# Fitting an antibody to a bacterial carrier domain

This site asks a binder to cover oily side chains while satisfying the polar groups around them. The target, a bacterial carrier domain-containing protein, presents methionine, leucine and isoleucine beside amides, charges and exposed backbone. Burying the first kind is generally favorable, but the second kind needs new hydrogen bonds to replace those made with water.

Target sequence: MTDAQKTAALEIMDLFKQAIWEVDQKQLDDLELNHQISSLGIDSVAMLEVIGFLEDELEIHLPDEMLANVKTVGDLAMAVSKVRAAA

Starting antibody Fv: VH: QVQLVQSGAEVKKPGASVKVSCKASGYTSTDDIMHWVRQAPGQGLEWMGETDAEYDYITYNEKFKGKATMTRDTSTSTAYMELSSLRSEDTAVYYCTIDLRSIYALEYWGQGTLVTVSS VL: DIVMTQTPLSLSVTPGQPASISCRSSQSLVDFAGTNWLEWYLQKPGQSPKLLIYKASNRASGVPDRFSGSGSGTDFTLKISRVEAEDVGVYYCFQSYDNPPTFGQGTKLEIK

In silico complex, binder last:
């Protein structure tokens, strides 16, 4: 992974933490890219709202087929990066 | 075709270390995840940990922290797992298996490496 | 850790007859996107495990269509519509929903 790709992934992770705070009032201090989204203590409805927050902030759309492959924070960051690069 | 070729069987004494290699070939993706799975004689499968090539992170099953050390050499497409302070209960077949992030599952498996620990 | 419980632990099947293996997880395996992170593997005698089914119901490449997976949440089933001699081995379910990923105990399938 290039330095630019790593920087972008970390920026997306920071925005993801902000989204979780805005949606669910949960503060995640030690989040890493290899952490599984299922382990964050955020239910499915809240997580879909977090995705919506990201889509709105970044002015992107994440297709359902991409979300079906998102297991870790890093997978989400990768999906966002791919969509942004195509825009 | 994707292949995972592991190093050969090892016989070790208690207290020794062993380093198992897993050389991957036949694909072009650089964002794979290499997993390690063990199978004690006559027993089931047990996930040990993974190394993510894209983000360069390692995740261990808590049970194997301090016992196993997993590394990658991306220049040779080779993953390694080192087992330290070997005991007889570490006798098992150790598999590498890879997720290429195409279907997000353990799609390809190495042939296994038998590690035998005996006095 | 998520406990994966398979039933039966052993079964003998006459060739040409169907077989069914159940896998139950101690927690739901469905994620926010509706994906069930449940896989099935077959380990034939003397061989490495091989992927049969991923995301509960998708057949991996090269897997015959007599194999099918179903279920959601905590209850999953692998079915073989007509068992063949080459299907002998140990079947494992596996969750990759949460760390550590865990296998079921295995189900040994034999030919009667």

All structures and binding effects here come from computation, not measurement. Numbering is sequential along each chain. Antibody residues are marked heavy or light, and the rest belong to the target. Each trial edits the incumbent, the best design so far.

## Trial 1

Q: What does heavy Y57F + heavy Y104F do to the starting design?

A: It brings a predicted loss. Heavy F57 still rests against target L33 and N34 and adds E32, while heavy F104 stays on N69. Each ring sheds only its hydroxyl, and the contacts do not explain the decline.

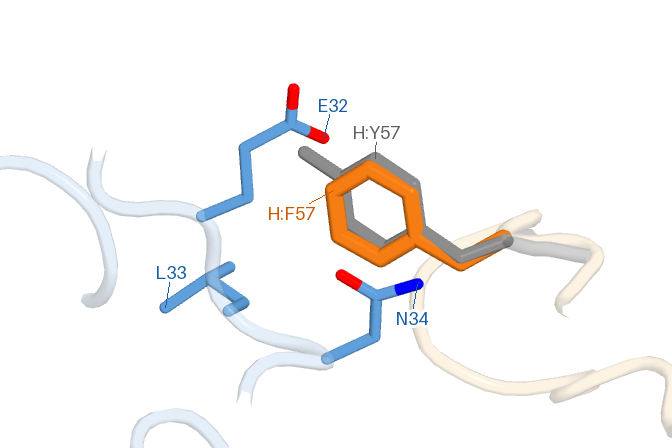
Heavy Y57F beside target E32, L33 and N34, with the old side chain gray, the new one orange and target residues blue. Only one of the repeated predictions is pictured each time, with dashes for its possible hydrogen bonds; the text goes by what most predictions agree on, which may be fewer bonds.

## Trial 2

Q: How does heavy Y57L + heavy R101S fare?

A: Predicted affinity is much lower. Leucine keeps the tyrosine's neighbors, but heavy S101 gives up arginine's salt bridge to target D75 and its contact with M78. Light N99 also loses its backbone bond to Q36. The missing charge pair is a plausible cause.

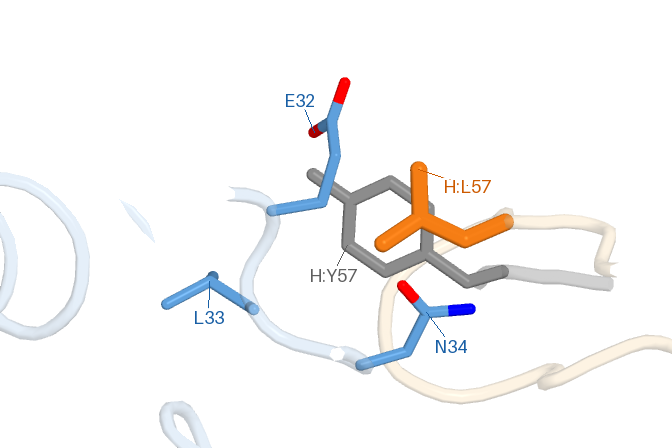
Heavy Y57L with target E32, L33 and N34.

## Trial 3

Q: What follows from heavy I58R + light A33F + light W37K + light Y97A?

A: A large predicted loss, with no reliable model of the complex. In the incumbent, light A33 sits against target L67, light W37 against N69 and K71, and light Y97 against S38. Enlarging the first while removing the other two rings may spoil the fit.

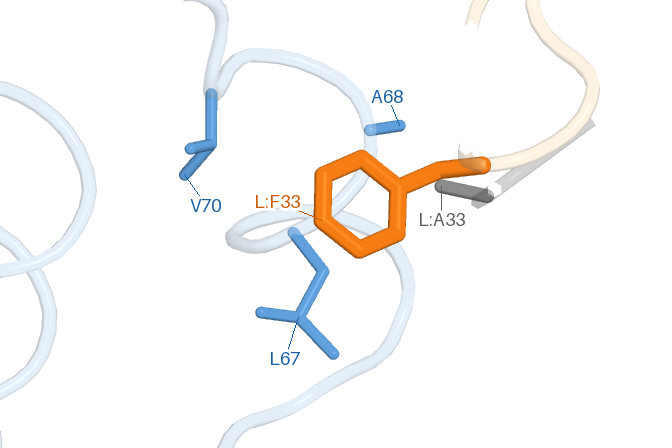
Light A33F with target L67, A68 and V70.

## Trial 4

Q: Where does heavy I58H + light F32W land?

A: It scores below the incumbent. Light F32 occupies the hydrophobic patch of target I37, M47, L48, I51, L67 and V70. Tryptophan adds hydrogen bonds to S44 and V70 but loses L48, and light-chain bonds to A68 and S38 disappear, perhaps because the bigger ring displaces its neighbors. Heavy position 58 has little contact either way.

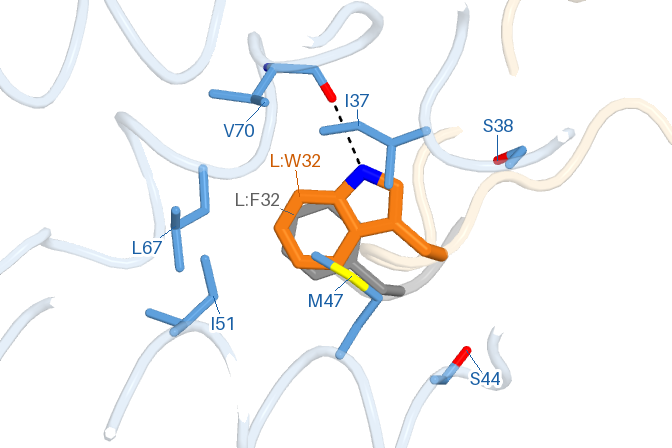
Light F32W among target I37, S44, M47, I51, L67 and V70.

## Trial 5

Q: What is the effect of heavy T59Y + light F32L?

A: The pair is computed to be strongly unfavorable, and its placement is uncertain. The edits remove the threonine that bonded to target N34 and the ring covering the hydrophobic patch. Leucine is oily too, but may be too small to substitute.

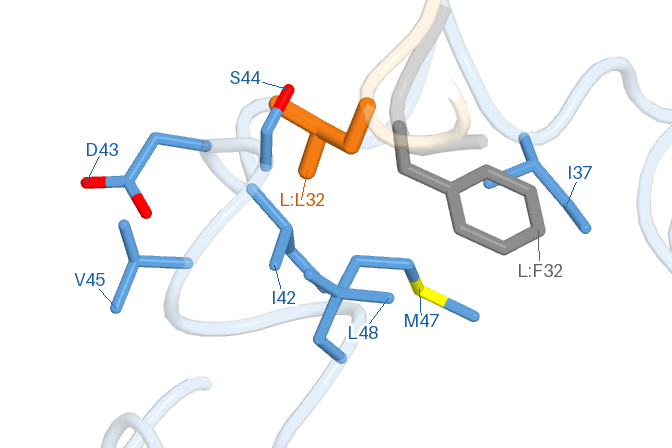
Light F32L, laid onto the earlier design's pose, near target I37, S44, M47 and L48.

## Trial 6

Q: What about heavy Y104I + light F32L + light T35M + light W37E?

A: This variant is predicted to bind much worse, and its contacts cannot be trusted. It rewrites the CDR-L1 residues that covered the patch, bonded to the backbone of target A68 and lay against N69 and K71. No single edit can be blamed.

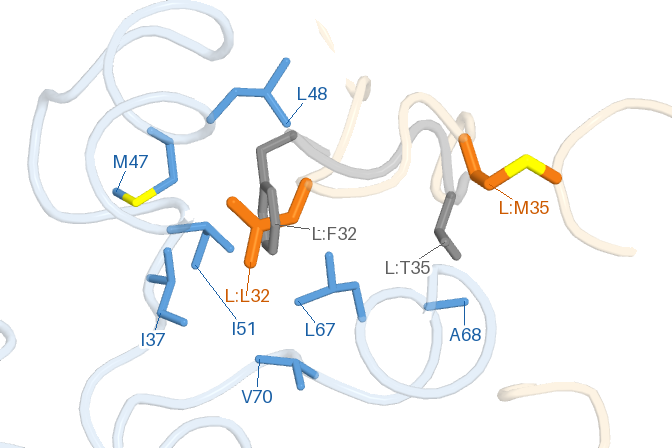
Light F32L + light T35M with target I37, M47, L48, I51, L67, A68 and V70.

## Trial 7

Q: How does heavy R101S + light S96N compare with the incumbent?

A: It scores far below. Light N96 preserves serine's hydrogen bonds to target K71, but the salt bridge to D75 vanishes, the antibody shifts, and light F32 leaves L67. Together with trial 2, this casts suspicion on losing the arginine.

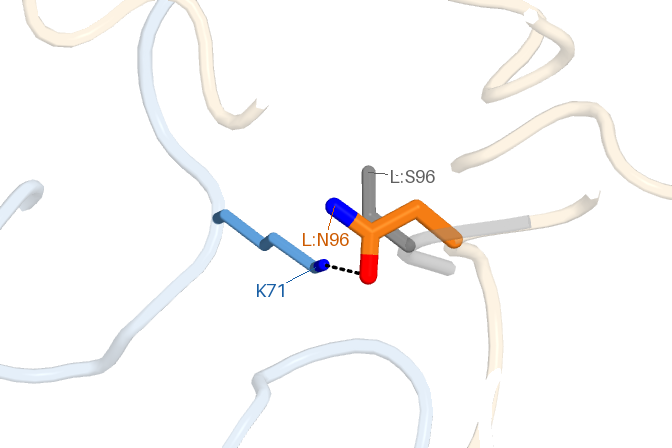
Light S96N beside target K71.

## Trial 8

Q: What comes of heavy I58D + light D31N + light A33S + light S96G?

A: Predicted affinity is lower. Light N31 and light S33 gain hydrogen bonds to the target backbone at V70 and L67, respectively. However, glycine has no side chain to offer K71, and light K55 loses its bond to A68. The new bonds may not repay those losses and the cost of shedding water.

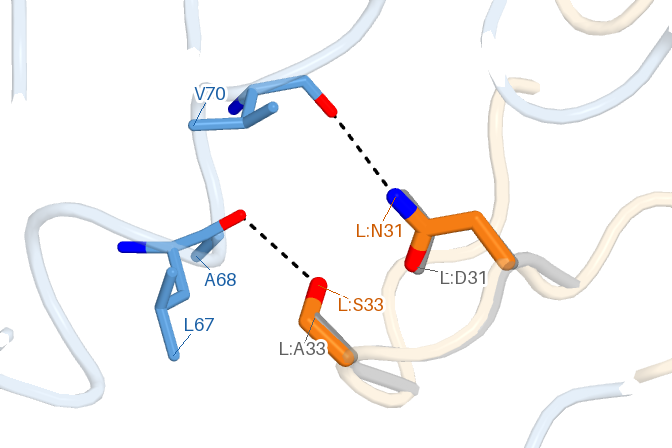
Light A33S + light D31N with target L67, A68 and V70.

## Trial 9

Q: How does light Y97F + light D98Q fare?

A: It is predicted to bind better and becomes the incumbent. In CDR-L3, light F97 stays against target S38 while its backbone bond moves from S38 to Q36. Light Q98 loses aspartate's bond to S39 and only grazes the surface. These contacts offer no clear reason for the gain.

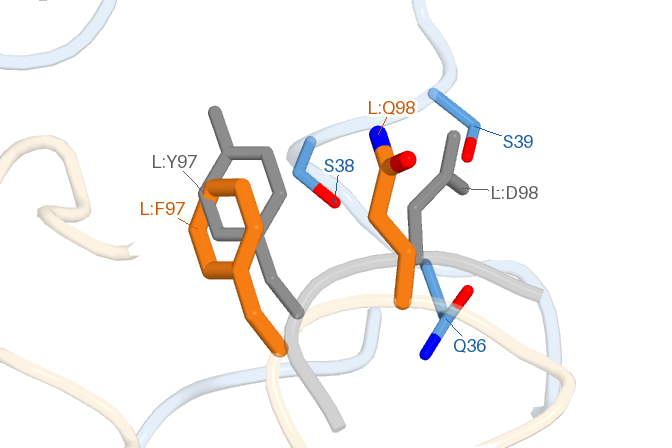
Light Y97F + light D98Q with target Q36, S38 and S39.

## Trial 10

Q: What does light T35R + light F97L do?

A: It produces a large predicted loss. Where threonine bonded to the backbone of target A68, arginine also reaches L67 and V70, and light L97 remains on S38. Yet hydrophobic contacts with L33, L67 and M78 are lost elsewhere, suggesting that the extra bonds come at the expense of fit.

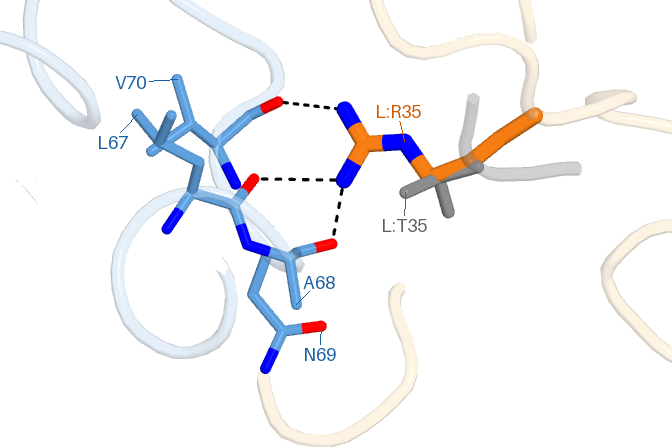
Light T35R with target L67, A68, N69 and V70.

## Trial 11

Q: What happens with heavy R101K + light F32Y?

A: Predicted affinity is far lower. Lysine keeps the positive charge but not the salt bridge to target D75, so arginine's reach and forked tip may matter. Light Y32 gains I37 but loses I51 and V70, possibly because its hydroxyl suits the oily patch poorly.

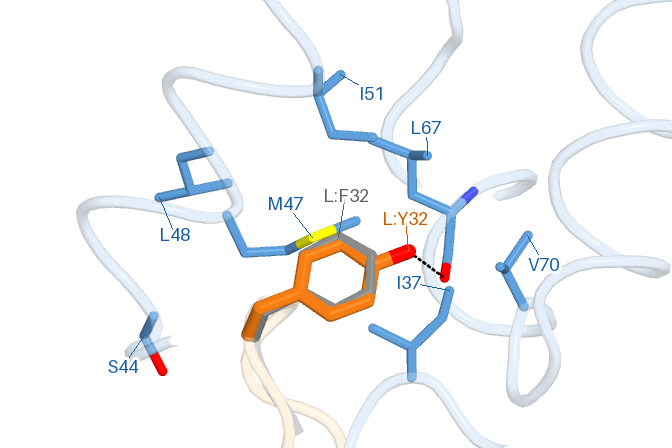
Light F32Y among target I37, S44, M47, L48, I51, L67 and V70.

## Trial 12

Q: Where does heavy Y55P + heavy Y104N land?

A: It scores above the incumbent, and both edits carry forward. Heavy Y104 simply leaned on target N69, whereas asparagine hydrogen-bonds to N69 and D75 and, through its backbone, to K71. Heavy P55 keeps only L33 of the tyrosine's partners, while heavy E54 gains a salt bridge to K6. A small amide plausibly suits the polar surface under CDR-H3, though proline's share cannot be separated.

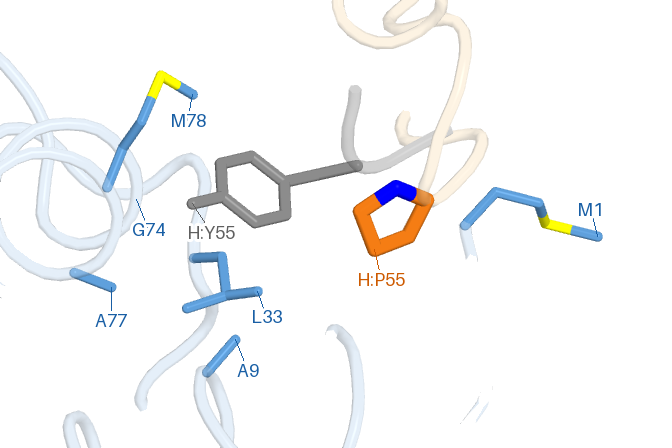
Heavy Y55P with target M1, A9, L33, G74, A77 and M78.

## Trial 13

Q: What about heavy D31R + heavy Y57F + heavy I103V + light D31S?

A: Predicted affinity is essentially unchanged, so the incumbent stays. Heavy R31 settles against target M78, but heavy F57 lacks tyrosine's hydrogen bonds to E32 and L33, and the K6 salt bridge goes. The other two positions were marginal contacts already. Gains and losses may cancel.

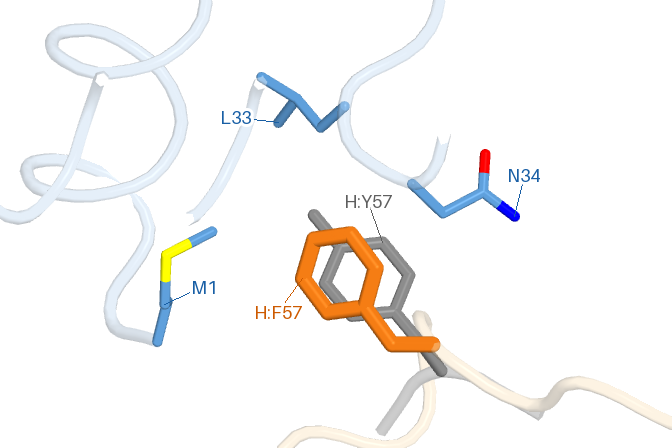
Heavy Y57F near target M1, L33 and N34, with the old binder laid onto the new pose.

## Trial 14

Q: What follows from heavy R101N + heavy I103D + light A33L + light Q98E?

A: The set is computed to be highly unfavorable, and no dependable pose emerges. It removes the arginine paired with target D75 and adds an acid to the same loop, which could turn attraction into repulsion. Leucine may also crowd L67, where alanine fitted.

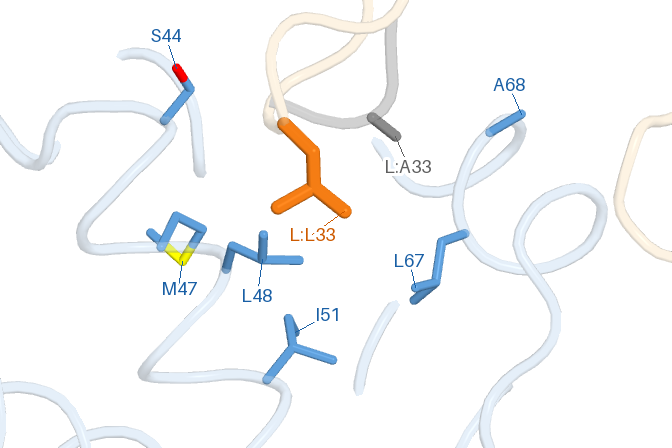
Light A33L with target S44, M47, L48, I51, L67 and A68.

## Trial 15

Q: What comes of heavy Y57T + heavy R101K + heavy N104D + light F97Q?

A: It is predicted to bind far worse, with too uncertain a structure to read new contacts. Heavy R101 and heavy N104 both engaged target D75, which an aspartate might repel. Threonine is probably too short to reproduce heavy Y57's bonds to E32 and L33.

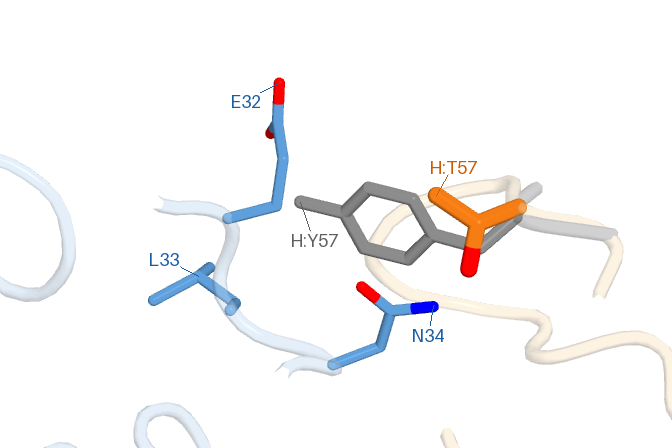
Heavy Y57T, laid onto the earlier design's pose, beside target E32, L33 and N34.

## Trial 16

Q: What is the effect of heavy E54W + light F97Y + light Q98D + light N99R?

A: A predicted gain, making this the incumbent. Heavy W54 trades glutamate's salt bridge for a broad contact across target M1, K6, A9 and L33. Light R99 keeps its backbone bond to Q36, lies along that residue and adds a bond to the backbone of N34. The other edits reverse trial 9, restoring the bond to S39. Wider coverage may explain the result, but no edit is isolated.

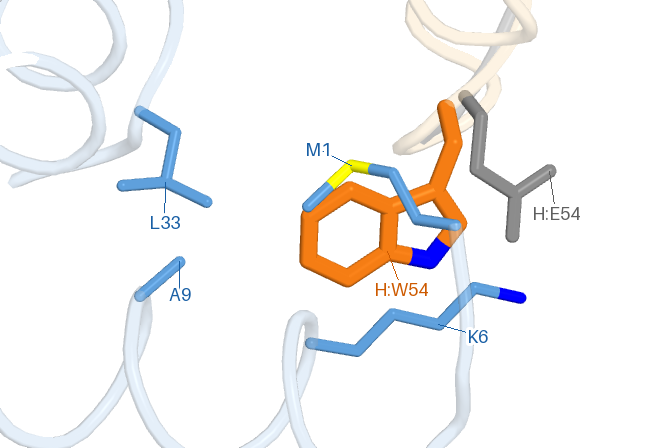
Heavy E54W with target M1, K6, A9 and L33.

## Trial 17

Q: How does heavy T59Y + light T35Y compare with the incumbent?

A: It scores far below. Light Y35 swaps threonine's bond to the backbone of target A68 for one to D64, while heavy Y59 finds no lasting partner. Heavy R101 and heavy N104 each lose a bond to N69, suggesting that the added bulk disturbs this polar network.

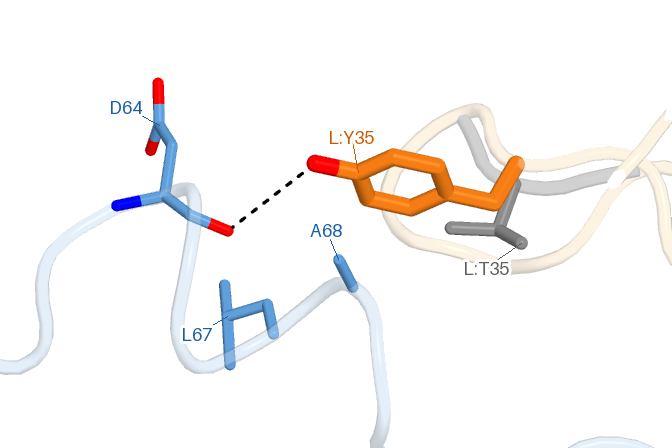
Light T35Y with target D64, L67 and A68.

## Trial 18

Q: What happens with heavy T30R + light D31L + light F32Y + light K55Y?

A: The predicted loss is large. Heavy R30 drops threonine's bond to target M1, and light Y32 again misses I51 and V70. Light L31 now meets S38 and light Y55 bonds to A68, but these apparently cannot compensate, especially as CDR-H3 loses bonds to N69 and D75.

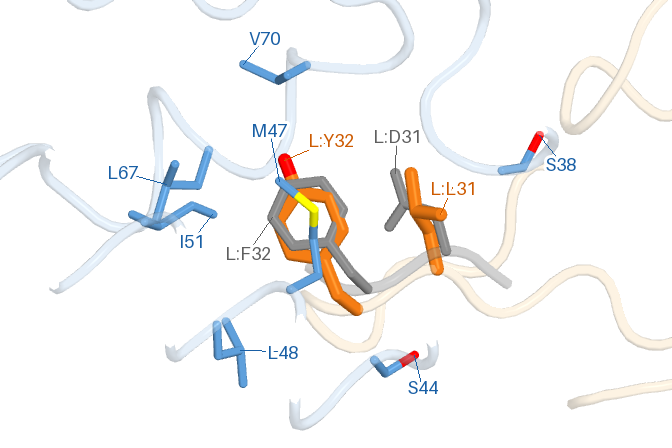
Light F32Y + light D31L with target S38, S44, M47, L48, I51, L67 and V70.

## What this target wants

The best design comes from trial 16 and is predicted to bind far better than the start. Its net edits are heavy E54W + heavy Y55P + heavy Y104N + light N99R.

Final sequence: VH: QVQLVQSGAEVKKPGASVKVSCKASGYTSTDDIMHWVRQAPGQGLEWMGETDAWPDYITYNEKFKGKATMTRDTSTSTAYMELSSLRSEDTAVYYCTIDLRSINALEYWGQGTLVTVSS VL: DIVMTQTPLSLSVTPGQPASISCRSSQSLVDFAGTNWLEWYLQKPGQSPKLLIYKASNRASGVPDRFSGSGSGTDFTLKISRVEAEDVGVYYCFQSYDRPPTFGQGTKLEIK

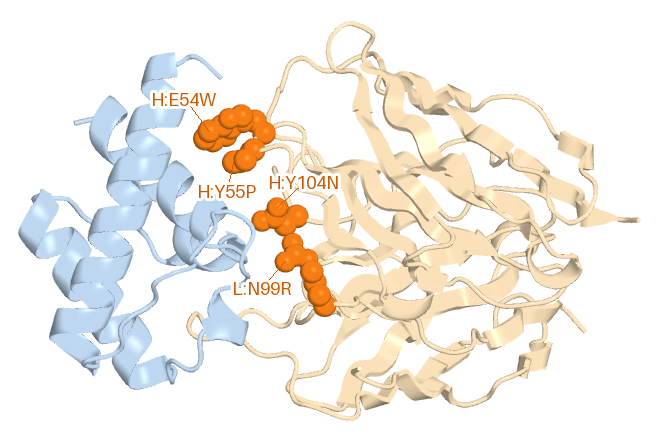
The final complex, with the target pale blue, the binder pale orange and side chains that differ from the start as orange spheres.

Because edits always came in groups, the preferences at each position are inferences. The predictions favor two anchors: phenylalanine at light 32 on the hydrophobic patch, and arginine at heavy 101 against target D75. Every variant that replaced either scored below its incumbent, even with a close relative such as tyrosine or lysine.

Around target A68, N69 and K71, they favor compact hydrogen-bonding residues (heavy N104, light T35 and light S96) alongside the ring of light W37. Across target M1, L33 and N34, they favor aromatic heavy W54 and heavy Y57 flanking heavy P55, with the long side chain of light R99 reaching N34 and Q36.

The predictions argue against bulky residues at light 33, light 35 or heavy 59, charges at light 37, and acids at heavy 103 or 104. They also disfavor adding hydrogen bonds at the expense of the existing hydrophobic fit or the network around target N69 and D75.